Scientist: The target is a RelE/ParE family toxin from a type II toxin-antitoxin system of an unclassified Bacteroidota bacterium.

Its sequence is: MKRIIYDDNVLDYLDSLIDILFDKEYFSFYESSEKYVDGILDFVEENIFVKSKKVAPKYFNRYGKNLFYIFYKPNKRTTWFIFFQLKDNVYLIKYITNNHVSGSHIRGLKGNSLISL

The starting antibody Fv is: VH: QITLKESGPTLVKPTQTLTLTCTFSGFFKFERNTEDSWIRQPPGKALEWLASINSKDNKNYNPSLKSRLTVTKDTSKNQVVLTMTNMDPVDTATYYCARAQAFVFKYWGQGTLVTVSS VL: DIQMTQSPSSLSTSVGDRVTITCRASQDISYALAWYQQKPGKAPKLLIYDADFLQSGVASRFSGSGSGTDFTFTISSLQPEDVATYFCQQFNSLPWTFGQGTKLEIK

Where is the site?

Colleague: It spans an acidic helical face, including target D8, D15, D38, D42 and E45 around hydrophobic L11, I18 and L41, and strands carrying R3, I5, K87, V90 and L92. Numbering is sequential along each chain, not an antibody scheme. The structures and all effects on binding are a prediction model's presumably reasonable guesses, not measurements.

Scientist: With the start as the running best, what does light Y31F do in the first round?

Colleague: The tyrosine rests against target D88. The mutation scores about level, so it is not kept. Phenylalanine touches target K87 and D88, suggesting that the hydroxyl adds little.

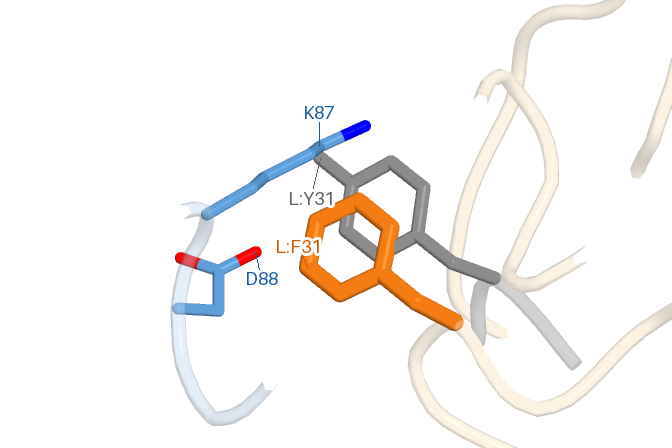
Light Y31F beside target K87 and D88, with the old side chain gray, the new one orange and target residues blue. Dashes in these pictures mark polar contacts in a single prediction; the description keeps to bonds found in a majority of the models.

Scientist: And heavy F103Y, in CDR-H3?

Colleague: The phenylalanine contacts target M1 and R3. This is roughly a tie, and the running best stands. Tyrosine keeps R3 but not M1, so neither that contact nor the added hydroxyl seems decisive.

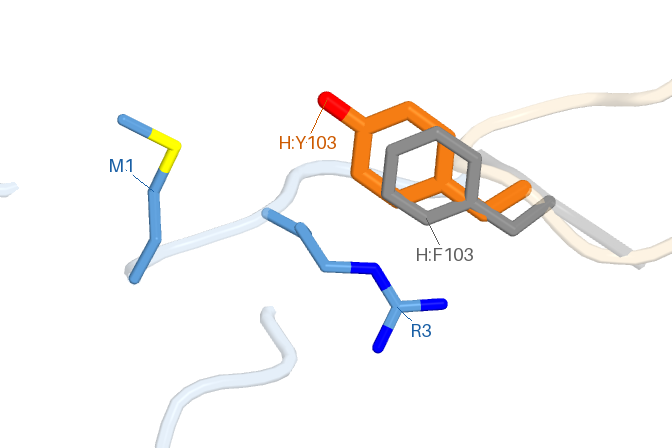
Heavy F103Y with target M1 and R3.

Scientist: What about heavy Q101M, in the same loop?

Colleague: The glutamine lies against target I5 and hydrogen-bonds to the backbone of Y6. Methionine scores below the running best. It only grazes Y6, and probably suffers from lacking an amide to pair with the strand's backbone.

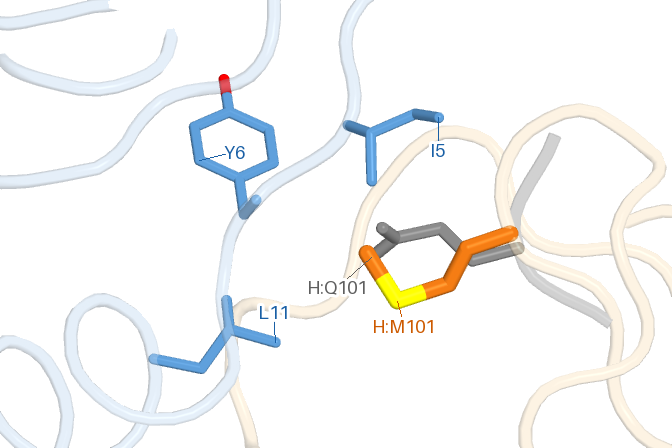
Heavy Q101M with target I5, Y6 and L11.

Scientist: How does heavy F28L fare?

Colleague: This CDR-H1 ring lies along a target helix, across D8, L11, D12 and D15. Leucine scores far below the running best. The complex cannot be placed reliably, so its contacts are unknown, but a smaller, branched side chain may cover that surface poorly.

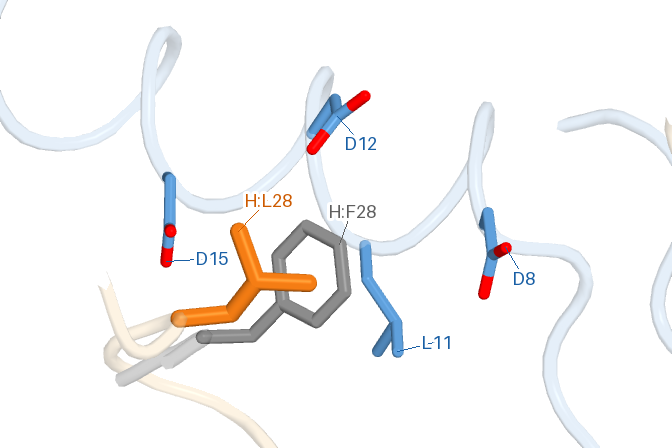
Heavy F28L with target D8, L11, D12 and D15.

Scientist: And heavy R32G, also in CDR-H1?

Colleague: The arginine forms salt bridges with target D38, D42 and E45, hydrogen-bonds to the D38 backbone and leans on L41. With glycine, the design scores far below the running best. No trustworthy arrangement emerges, plausibly because the positive charge matching this acidic cluster is gone. Glycine may also loosen the loop.

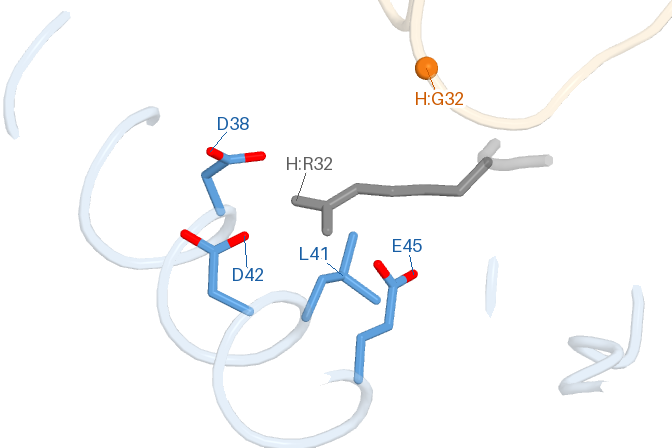
Heavy R32G, overlaid on the earlier design's pose, with target D38, L41, D42 and E45.

Scientist: What happens next door with heavy E31M?

Colleague: The glutamate touches target L11. This mutation scores above the running best and is carried forward. Methionine touches the same leucine, while heavy K29 gains contact with target E34. A nonpolar side chain likely suits L11 better, and it removes a negative charge facing an acidic surface.

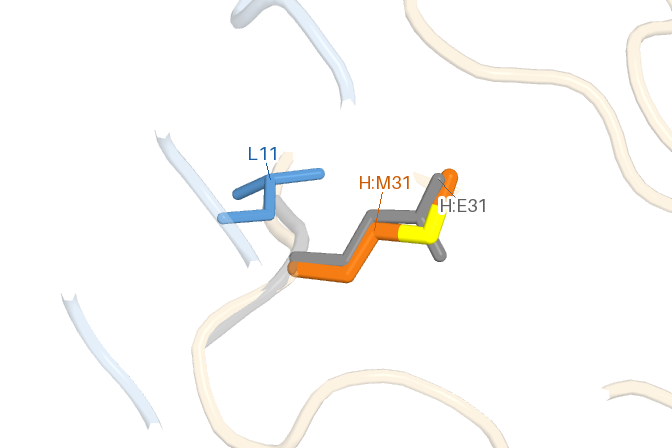
Heavy E31M with target L11.

Scientist: On that background, what does light A51E do?

Colleague: This CDR-L2 alanine has no consistent contact with the target. Glutamate scores above it and joins heavy M31 in the running best. It forms a salt bridge with target K87, the likely source of the gain, and light Y49 now reaches target L92.

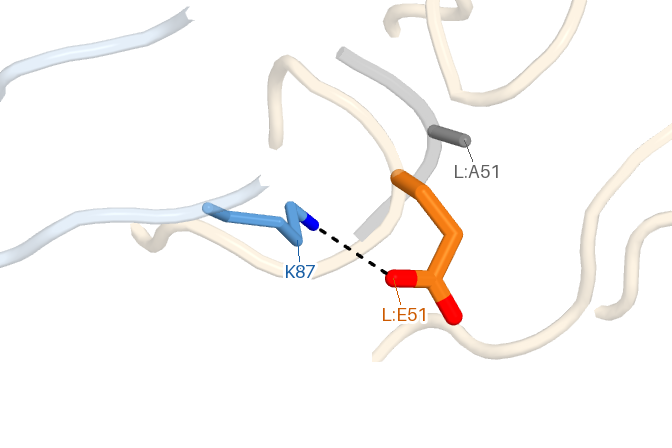
Light A51E with target K87.

Scientist: And light E51T, at that same position?

Colleague: It replaces the glutamate paired with target K87, and scores below the running best. Threonine scarcely reaches the lysine. Light D52 settles against K87, but light D50 loses its backbone hydrogen bond there. Taken with alanine, this suggests that the position benefits from length and negative charge.

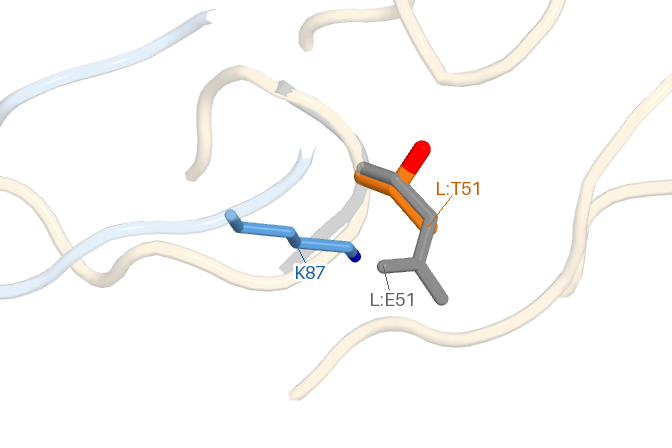
Light E51T with target K87.

Scientist: How about light F53D?

Colleague: This CDR-L2 ring covers target K87, V90 and L92. Aspartate scores far below the running best. There is no dependable structure to inspect, but a short, charged group presumably suits valine and leucine badly, even with a lysine nearby.

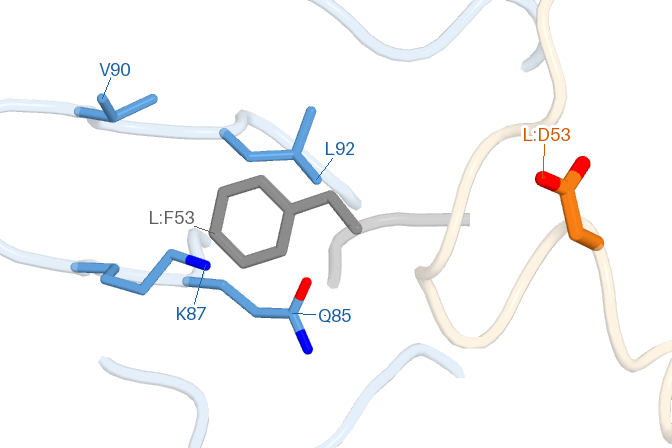
Light F53D, overlaid on the earlier design's pose, with target Q85, K87, V90 and L92.

Scientist: What comes of heavy F105I?

Colleague: This CDR-H3 phenylalanine makes no lasting target contact. The variant scores above the running best and takes its place. Isoleucine makes none either, and heavy A102 and light F91 stop pressing against target R3. The contacts do not explain the gain.

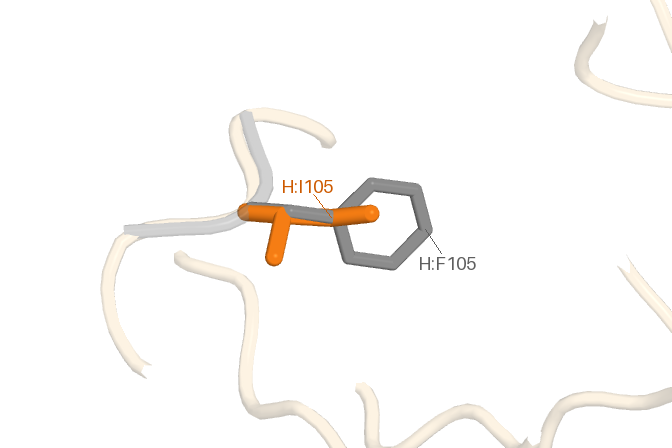
Heavy F105I, with no target residue near enough to draw.

Scientist: With heavy I105 carried along, what about light D52R?

Colleague: The aspartate forms a salt bridge with target K87. Reversing its charge scores below the running best. Arginine sits against the lysine, which loses its salt bridge with light E51, its backbone hydrogen bond with light D50 and its contact with light Y31. Repulsion probably unsettles the whole cluster.

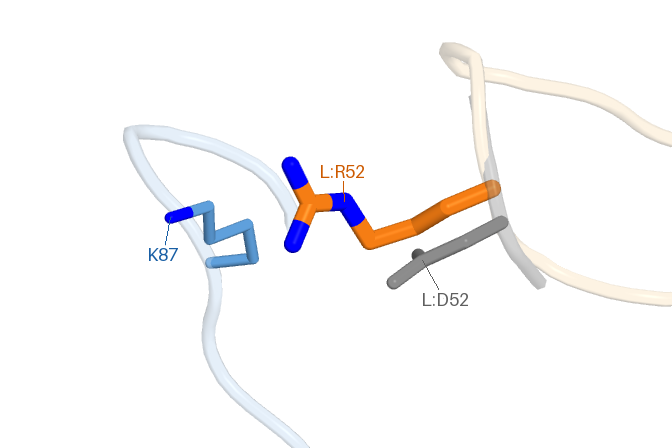
Light D52R with target K87.

Scientist: And light Y31G, in CDR-L1?

Colleague: By this round the tyrosine touches target K87 and D88. Glycine scores about the same, leaving the running best unchanged. Those contacts vanish, as does that of heavy F103 with target R3. As with phenylalanine here, the side chain seems to matter little.

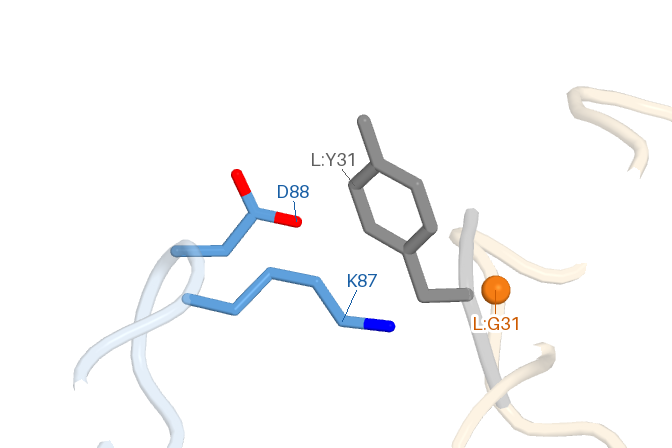
Light Y31G with target K87 and D88.

Scientist: What does light D50F do?

Colleague: The aspartate has a salt bridge with target R3, a backbone hydrogen bond to K87 and contact with V90. The mutation scores below the running best. Phenylalanine keeps the backbone bond and lies against target R3, I5 and V90. Heavy A102 leans on R3 again, but light F53 loses V90. The added packing apparently fails to repay the lost charge pair.

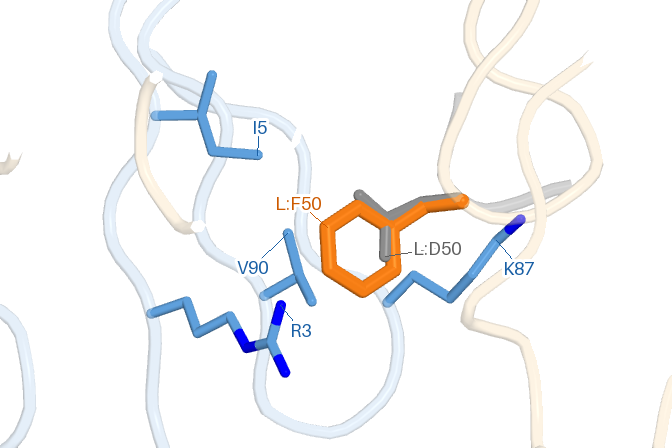
Light D50F with target R3, I5, K87 and V90.

Scientist: How does light F53P fare?

Colleague: It removes the ring over target K87, V90 and L92, and scores far below the running best. Proline makes no stable target contact, and light Y49 loses L92. Light D50 loses its backbone bond to K87 and sits near the like-charged target D88. Heavy A102 trades its backbone bond to target R3 for packing against R3 and I5. Proline may distort the loop as well as uncovering the patch.

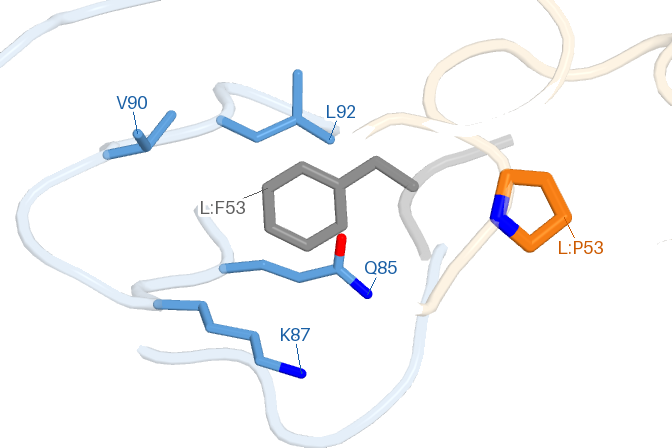
Light F53P with target Q85, K87, V90 and L92.

Scientist: And light F53M?

Colleague: Against the same ring on target K87, V90 and L92, methionine scores below the running best. It keeps those partners, but light Y49 loses target L92, light D50 loses V90, and light Q55 loses a hydrogen bond to target D8. Hydrophobic bulk likely explains why it costs less than aspartate or proline, while a rigid ring may support its neighbours better.

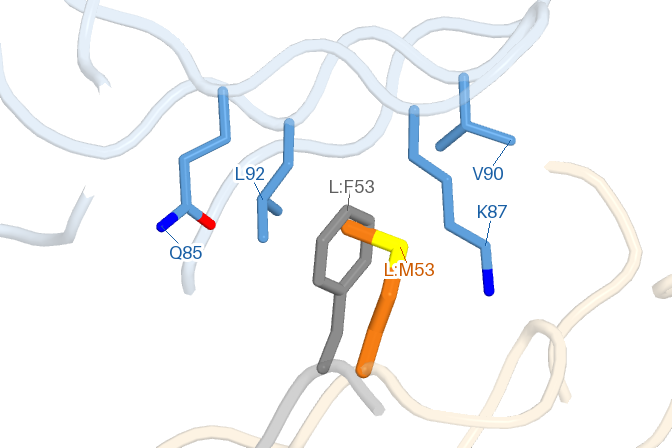
Light F53M with target Q85, K87, V90 and L92.

Scientist: Which design ranks highest overall?

Colleague: The one combining heavy E31M/F105I with light A51E. It scores far above the start, and its interface is predicted with confidence.

Its sequence is: VH: QITLKESGPTLVKPTQTLTLTCTFSGFFKFMRNTEDSWIRQPPGKALEWLASINSKDNKNYNPSLKSRLTVTKDTSKNQVVLTMTNMDPVDTATYYCARAQAFVIKYWGQGTLVTVSS VL: DIQMTQSPSSLSTSVGDRVTITCRASQDISYALAWYQQKPGKAPKLLIYDEDFLQSGVASRFSGSGSGTDFTFTISSLQPEDVATYFCQQFNSLPWTFGQGTKLEIK

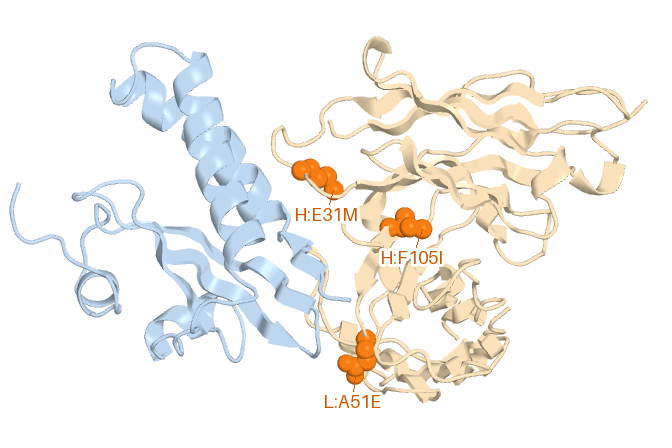
The whole final complex, with the target pale blue, the binder pale orange and side chains that differ from the start as orange spheres.

Scientist: So what does this target want from a binder?

Colleague: On the helical face, the predictions favor an aromatic ring at heavy 28, a nonpolar side chain at heavy 31 against target L11, and arginine at heavy 32 for the acidic cluster. Along the strands, they favor glutamine at heavy 101 for the target Y6 backbone, aspartate at light 50 for target R3, acids at light 51 and 52 around target K87, and phenylalanine at light 53 over target V90 and L92. Isoleucine is preferred at heavy 105 for unclear reasons, while light 31 and heavy 103 tolerate the mutations tried.

For predicted binding, avoid stripping the rings from heavy 28 or light 53, removing the heavy 32 arginine, trading matched polar contacts for hydrophobic bulk, or placing positive charge beside target K87.